The target is the DNA-binding response regulator MtrA from an Anaerolineae bacterium.

Target sequence: MSNLTKVLLVDDDPSTRHLFEAVLEYHNIQLMIAGSESEAVECLKETSPDIIVLDIVLPGKDGYKVLKTLRATPQCQCPVIATTAYYTLDSLPEFVQRGFDGYLLKPIHPENLVQYLEGVVGG

Starting antibody Fv, numbered sequentially along each chain: VH: EVKLQQSGAELVKPGASVKLSCTASGFELTYRATHWVKQRPGQGLEWIGRIIPSNRNTKYDPKFQGKATITVDMYSNIAYLRLTSLTSEDTAVYYCGRIRDTGNKKLWGAGTTVTVSS VL: DIELTQSPSSVPVTLGESVSISCRSSTSVSDIQGFLQPYWFLQRPGQSPQLLIYYGFVRASGVSDRFSGSGSGTDFTLRISRVEAGDFGVYYCLQRSGSLFTFGSGTKLEIK

Predicted starting complex, target first:
């Protein structure tokens, strides 16, 4: 049985959105999608997801500042992981040190997605 | 104060069962896993299992399958470890805790000693 | 079944010296990126375990920057700089494989 019932994806990339839609539907996991900080905050007013996946490269916004905004929302008590196509091995520790609960590097392998998210929620 | 408060010591007979509690104060168990760990006298730490309170999903080390049952009462903010068919091998200190920092200073309880008299 | 072997099993250390503790997994631990391990704990005599490092290199709140984690794949290291009296005890690594966790065998740090 999946550890997950509800995921919020904050990402404006169509390929990432389609991947999450296909994989999570296959696993009967509800997906909410926001393309911006403001959309994510609006989603959180209505529901509390089990995990948030946040693209740290959003148009016009620093992903760490977005994280701070989400954490100030009472409904965002769940794990928040960073996702990105742009990283160096030396920068990975910074995600967690600055408040992310983990990271998910692009390109994302569809066969591993749910297992990884469950591992973050479980750990 | 933020802490995990564990129940008191247990002296039990072989074949019996025991249920240990782990109460969270100052934070909610709901969104992060609670882990249970065993330590026999003079021995190292053994991971028993964990529970995710929001959906009550549990996982156990195969050595504890059938021996241990982890549950949670999200309303009271208490995690439990039930041990069954007790033997002298179950004599140990049992800790509850978290394996990730969430800003809380008390990540692990003080432990509950279970003594199984042979 | 994953085995975690820690070495050395015991190490005497003089106050102010630096020491490294090794944790080796019998198999490479499967994860999407392989970067979210291990966890390091210190258990001082008569005390509960204390989380020092999680996700390989992230120090827990209140943990001195004298502690650092490194490594990847099957080999991980905890480094302790300028050892202080409060650092003595048993160090354990913890590693995740899928949904399961396994503690290492332990390394006792003791005064020389």
């Amino acid at each position: 049985m999946s550890n997950l019932t509800k995921v919020l994806l904050v990402d404006d990339d169509p390929s990432t959105r389609h991947l999450f839609e296909a994989v999570l539907e296959y696993h009967n996991i509800q997906l909410m999608i926001a393309g911006s900080e403001s959309e994510a905050v609006e989603c959180l007013k209505e529901t509390s997801p089990d995990i948030i996946v946040l693209d740290i490269v959003l148009p016009g916004k620093d992903g760490y500042k977005v994280l701070k905004t989400l954490r100030a929302t009472p409904q965002c008590q769940c794990p928040v992981i960073a996702t990105t196509a742009y990283y160096t091995l030396d920068s990975l520790p910074e995600f967690v040190q600055r408040g992310f609960d983990g990271y998910l590097l692009k390109p994302i392998h569809p066969e591993n997605l749910v297992q990884y998210l469950e591992g973050v929620v479980g750990g | 104060e933020v802490k995990l408060q564990q129940s008191g010591a247990e002296l039990v007979k072989p074949g019996a069962s025991v249920k240990l509690s782990c109460t969270a104060s100052g934070f909610e168990l709901t969104y992060r896993a609670t882990h249970w760990v065993k330590q026999r006298p003079g021995q190292g730490l053994e991971w028993i299992g964990r529970i995710i309170p929001s959906n009550r999903n549990t996982k156990y080390d195969p050595k504890f399958q059938g021996k241990a049952t982890i549950t949670v009462d999200m309303y009271s903010n208490i995690a439990y470890l039930r041990l069954t068919s007790l033997t002298s091998e179950d004599t140990a200190v049992y800790y509850c805790g978290r394996i990730r920092d969430t800003g809380n200073k008390k990540l692990w309880g003080a432990g509950t000693t279970v003594t199984v008299s042979s | 079944d994953i085995e975690l072997t820690q070495s050395p099993s015991s190490v005497p250390v003089t106050l102010g010296e630096s020491v490294s503790i090794s944790c080796r997994s019998s198999t490479s631990v499967s994860d999407i990126q392989g970067f979210l391990q291990p966890y390091w704990f210190l258990q001082r005599p008569g005390q509960s375990p204390q989380l020092l490092i999680y996700y390989g290199f992230v120090r827990a709140s209140g943990v001195s920057d004298r502690f650092s984690g490194s490594g990847s794949g099957t080999d991980f290291t905890l480094r302790i700089s300028r050892v202080e009296a409060g650092d003595f005890g048993v160090y354990y690594c913890l590693q995740r494989s899928g949904s399961l966790f396994t503690f290492g065998s332990g390394t006792k740090l003791e005064i020389k």

All structures and outcomes here are model predictions, not laboratory measurements.

## Mutant 1: Light-chain CDR1

Problem: Light Phe35 touches the target's Leu92 and Tyr103, and light Leu36 its Tyr103 and Tyr116. What do F35Y and L36V do?

Solution: The pair is predicted to be tolerated, and the parent sequence stays. Light Tyr35 meets target Tyr116 while light Val36 loses steady contact, so the original packing seems dispensable.

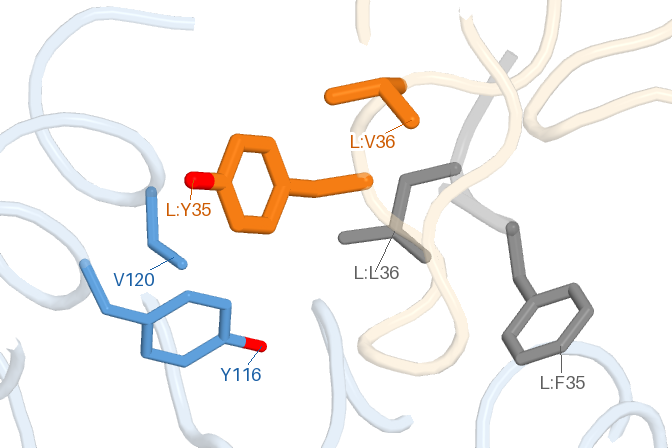
Light F35Y and L36V near Tyr116 and Val120, with old side chains gray, new ones orange and target residues blue. The close-ups each come from a single predicted structure, whose polar contacts are dashed; some don't hold up in repeat predictions, and the text doesn't count them.

## Mutant 2: Tyrosine to histidine

Problem: Heavy Tyr31 rests against the target's Gln77 and Cys78. How does Y31H fare?

Solution: Predicted binding is about the same, so nothing is kept. Histidine retains those neighbors, touches target Ser48 and hydrogen bonds to the Pro49 backbone. Heavy Arg32 loses its bond to the target's Gln77 backbone, perhaps canceling any benefit.

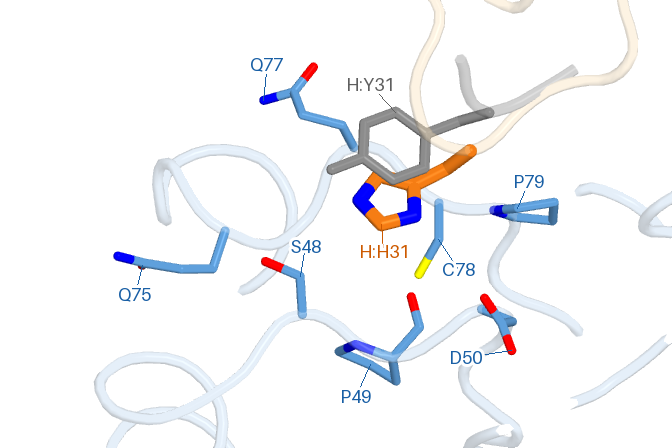
Heavy Y31H with target Ser48, Pro49, Gln77 and Cys78.

## Mutant 3: Both CDR1 loops

Problem: Heavy Ala33 contacts target Gly122, and light Leu36 contacts target Tyr103 and Tyr116. What follows from heavy A33G with light L36I?

Solution: This is a predicted loss, and both are dropped. The model cannot place the antibody reliably, so contacts offer no explanation, though glycine may loosen the heavy-chain loop.

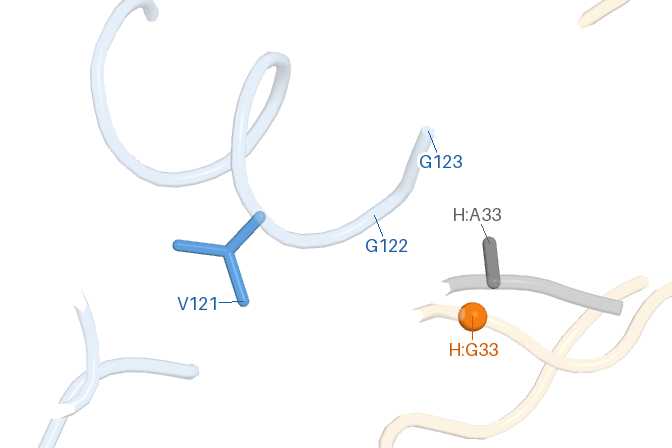
Heavy A33G near target Val121, Gly122 and Gly123.

## Mutant 4: Both CDR2 loops

Problem: Heavy Arg50 hydrogen bonds to the target's Gly122 backbone, and light Val58 touches its Val96. What about heavy R50K with light V58I?

Solution: The pair is expected to hurt and is discarded. No dependable complex emerges. Lysine keeps the charge but may not reproduce arginine's bond, although either mutation could be responsible.

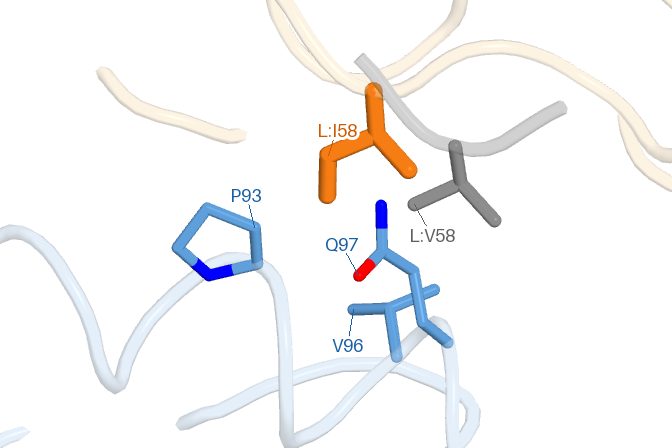
Light V58I near target Pro93, Val96 and Gln97.

## Mutant 5: Serine to lysine

Problem: Heavy Ser54, in CDR2, only grazes the target's Asp50. What does S54K do?

Solution: It gives a predicted gain and becomes the parent sequence. Lysine forms a salt bridge with Asp50 and meets target Ser48, hydrogen bonding to its backbone. Its length and positive charge probably exploit an acid that serine left unpaired. Heavy Arg100 also gains bonds to the target's Val120 and Gly123 backbone.

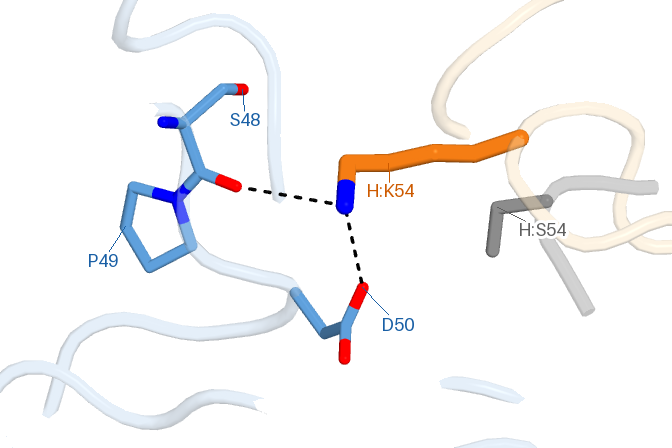
Heavy S54K with target Ser48, Pro49 and Asp50.

## Mutant 6: Rings for charges

Problem: Heavy Lys54 pairs with target Asp50, and heavy Arg100 with target Asp101. How do K54H and R100Y fare?

Solution: Predicted binding is far weaker, and the parent sequence stands. The complex is too uncertain to inspect, but neither mostly neutral histidine nor tyrosine is likely to sustain a salt bridge.

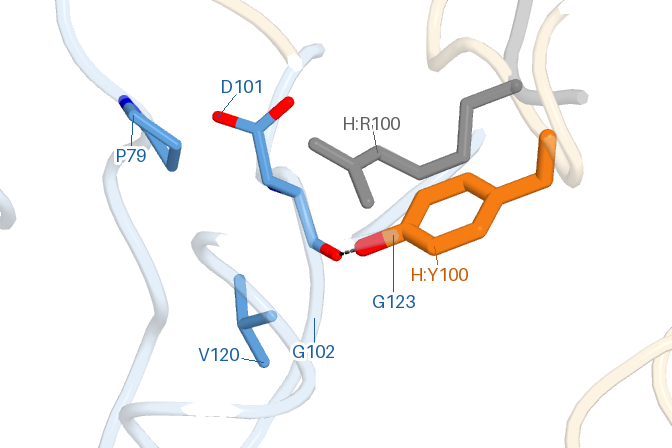
Heavy R100Y near target Asp101, Val120 and Gly123.

## Mutant 7: Branched side chains

Problem: Heavy Asn55 hydrogen bonds to the target's Asn3 backbone, while light Leu36 now has no steady partner. What do heavy N55T and light L36I do?

Solution: A large predicted loss rules them out. Threonine only brushes Asn3, isoleucine finds no steady contact, and heavy Arg50 and Lys54 lose some packing. Threonine may be too short here, but L36I also appeared in an earlier loss.

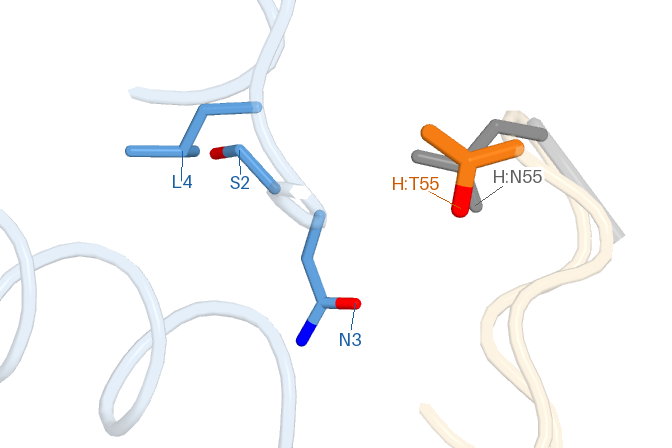
Heavy N55T with target Ser2, Asn3 and Leu4.

## Mutant 8: An acid and a ring

Problem: Heavy Tyr31 lies on target Gln77 and Cys78, and heavy His35 skims target Gly122 and Gly123. What comes of Y31E with H35F?

Solution: They are predicted to be severely damaging and are dropped. With no trustworthy structure, the cause is open. Glutamate might be repelled by target Asp50, or phenylalanine might crowd the base of its loop.

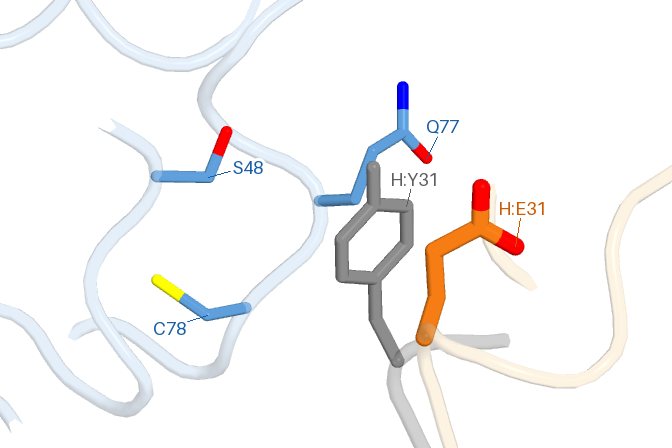
Heavy Y31E near target Ser48, Gln77 and Cys78.

## Mutant 9: Valine to tyrosine

Problem: Light Val58 sits against Val96 in a target helix. What happens with V58Y?

Solution: Predicted binding is weaker, so valine stays. Tyrosine spreads over target Pro93, Val96 and Gln97, but heavy Ile99 and Arg100 lose contacts near the target's C-terminus. Extra bulk may shift the whole antibody, which would also fit the loss involving V58I.

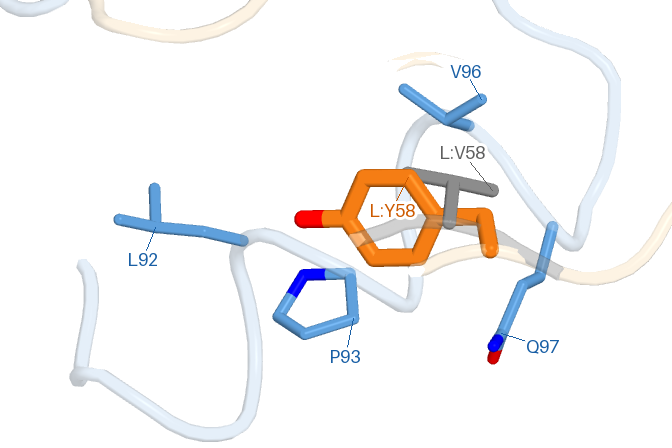
Light V58Y with target Pro93, Val96 and Gln97.

## Mutant 10: Threonine and leucine

Problem: Heavy Lys54 engages target Ser48 and Asp50, and light Phe57 covers target Pro93. How do heavy K54T and light F57L compare?

Solution: The pair is expected to hurt and is not kept. Leucine still touches Pro93, while threonine hydrogen bonds to Asp50 and no longer engages Ser48. The missing salt bridge is a likely cause, though F57L may contribute.

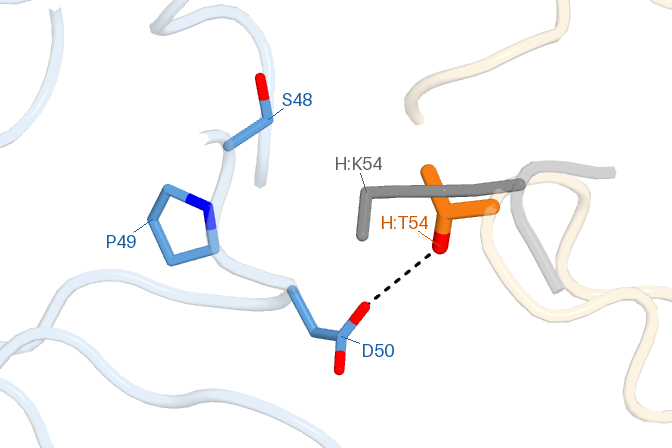
Heavy K54T with target Ser48, Pro49 and Asp50.

## Mutant 11: Heavy-chain arginines

Problem: Heavy Arg32 touches target Pro79 and pairs with Asp101, close to the target's like-charged Arg71. Heavy Arg50 bonds to the target's Gly122 backbone. What do R32F and R50S do?

Solution: The predicted loss is large, and both arginines stay. No credible complex is modeled. Losing the salt bridge, the backbone bond or both presumably outweighs any relief from repulsion.

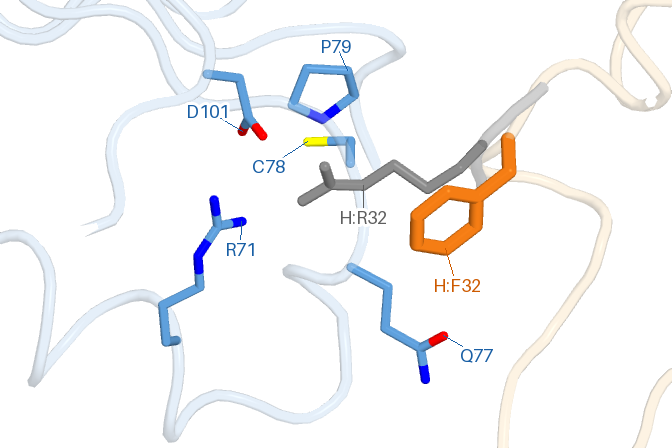
Heavy R32F near target Arg71, Pro79 and Asp101.

## Mutant 12: Smaller side chains

Problem: Heavy Tyr31 contacts target Gln77 and Cys78, and heavy Ile52 contacts target Asn3, Val121 and Gly122. What about Y31S with I52V?

Solution: Predicted binding hardly changes, and the parent sequence is retained. Serine still touches Gln77, and valine keeps Asn3 and Val121, suggesting that neither position needs its full bulk.

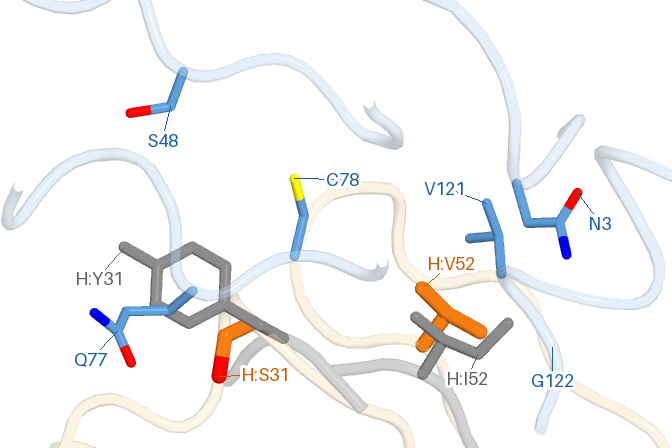
Heavy Y31S and I52V with target Asn3, Gln77, Cys78 and Val121.

## Mutant 13: Proline and tyrosine

Problem: Heavy Thr102, in CDR3, has no steady contact, and light Gln33 hovers near target residues including Leu104 and Tyr116. What do heavy T102P and light Q33Y do?

Solution: Together they are predicted to be advantageous, and both join the parent sequence. Proline meets target Gly99, and tyrosine settles against target Leu104, Asn112 and Tyr116. The ring may cover this partly hydrophobic patch better, and proline may stiffen its loop, but their contributions cannot be separated.

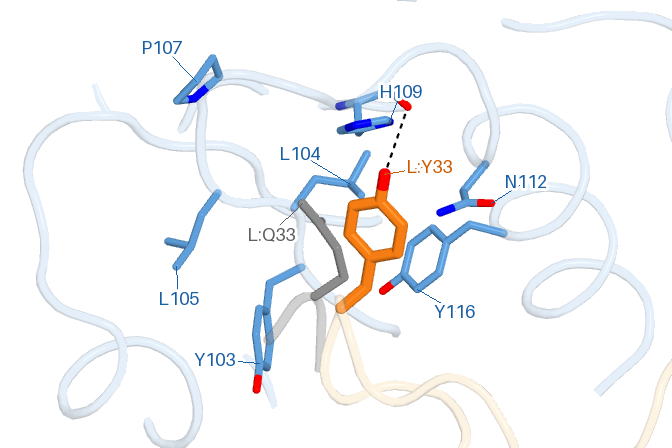
Light Q33Y with target Leu104, Asn112 and Tyr116.

## Mutant 14: Glycine and isoleucine

Problem: Heavy Ile52 touches target Asn3 and Val121, and light Phe101, in CDR3, now touches target Gly123. How do heavy I52G and light F101I fare?

Solution: Predicted binding is much weaker, so both are discarded. The model settles on no clear arrangement. Glycine may leave a gap that valine still fills, or the light-chain ring may be missed.

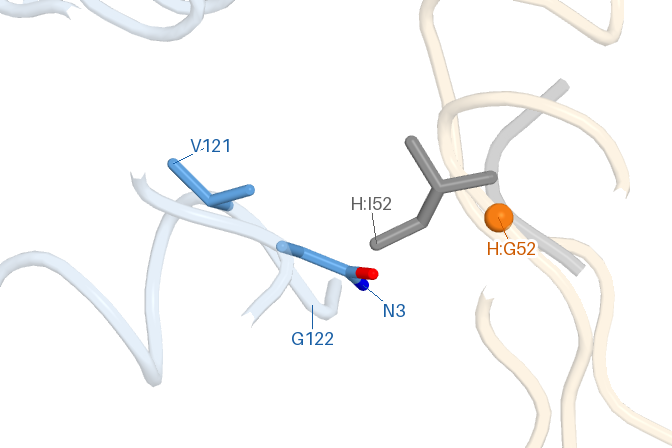
Heavy I52G near target Asn3, Val121 and Gly122.

## Mutant 15: Valine and glutamine

Problem: Heavy Ile52 contacts target Asn3 and Val121, while light Phe35 now lies on target Tyr116 and Gly119. What follows from heavy I52V with light F35Q?

Solution: The result is a predicted gain, and both enter the parent sequence. Valine holds on to Val121. Glutamine nestles against target Tyr103 and Tyr116, hydrogen bonding to the former's backbone and to the latter, which phenylalanine cannot do. That is a plausible source of the gain, since I52V earlier appeared in a neutral pair, but F35Q is never tested alone.

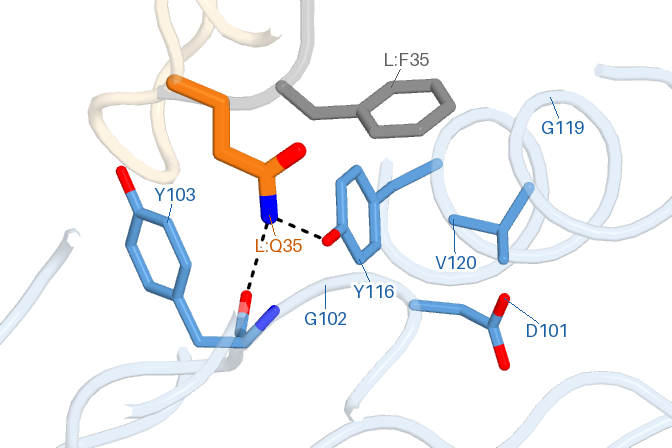
Light F35Q with target Tyr103, Tyr116 and Gly119.

## Mutant 16: Glycine and lysine

Problem: Heavy Ala33 grazes the target's C-terminal residues, and light Arg96 rests on target Gly119. What do heavy A33G and light R96K do?

Solution: They are expected to hurt badly and are dropped. Lysine keeps Gly119 and bonds to its backbone, while heavy Asn57, heavy Pro102 and light Phe57 lose target contacts. The local changes explain little, although A33G's second appearance in a loss hints at unwanted loop flexibility.

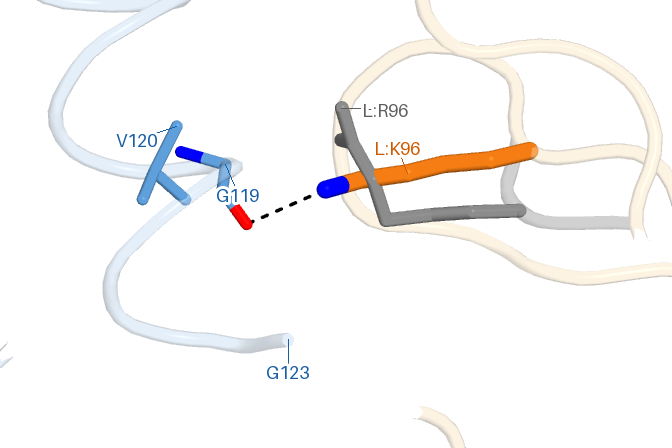
Light R96K with target Gly119, Val120 and Gly123.

## What MtrA wants from a binder

Mutant 15 is the best design, carrying heavy I52V, S54K and T102P with light Q33Y and F35Q. Its predicted binding is far stronger than the starting antibody's, and the modeled interface is moderately confident.

Final sequence: VH: EVKLQQSGAELVKPGASVKLSCTASGFELTYRATHWVKQRPGQGLEWIGRIVPKNRNTKYDPKFQGKATITVDMYSNIAYLRLTSLTSEDTAVYYCGRIRDPGNKKLWGAGTTVTVSS VL: DIELTQSPSSVPVTLGESVSISCRSSTSVSDIYGQLQPYWFLQRPGQSPQLLIYYGFVRASGVSDRFSGSGSGTDFTLRISRVEAGDFGVYYCLQRSGSLFTFGSGTKLEIK

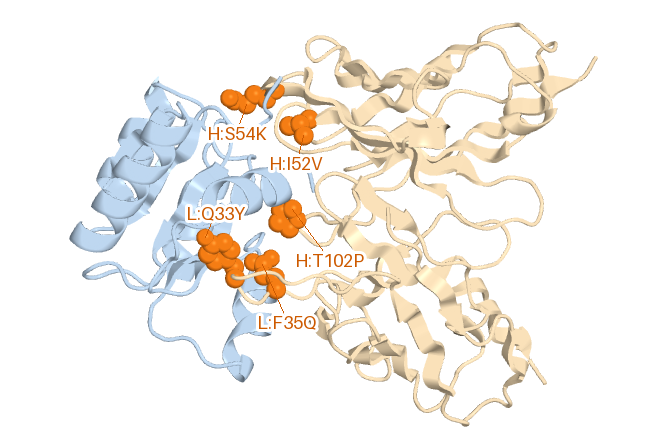
The final complex, with the target pale blue, the binder pale orange and mutated side chains as orange spheres.

The predictions favor long, positive side chains opposite the target's acids: heavy Lys54 at Asp50, the only gain traced to a single mutation, and heavy Arg32 and Arg100 at Asp101. Near the target's termini, they favor heavy Arg50 bonding to the Gly122 backbone, asparagine at heavy 55 beside Asn3, and a branched hydrophobic residue at heavy 52 against Val121. Proline suits heavy 102, opposite target Gly99, while heavy 31 accepts histidine or serine.

Around the target's Tyr103, Leu104 and Tyr116, the predictions favor an aromatic ring at light 33 and a hydrogen-bonding amide at light 35. The target's Leu92 to Gln97 stretch suits hydrophobic partners, with light Tyr54, Tyr55 and Phe57 beside a compact Val58.

They disfavor extra bulk at light 58. On the less certain evidence of paired mutations, they also argue against removing the heavy chain's positive charges at the interface, placing glycine at heavy 33 or 52, or combining an acid at heavy 31 with phenylalanine at heavy 35.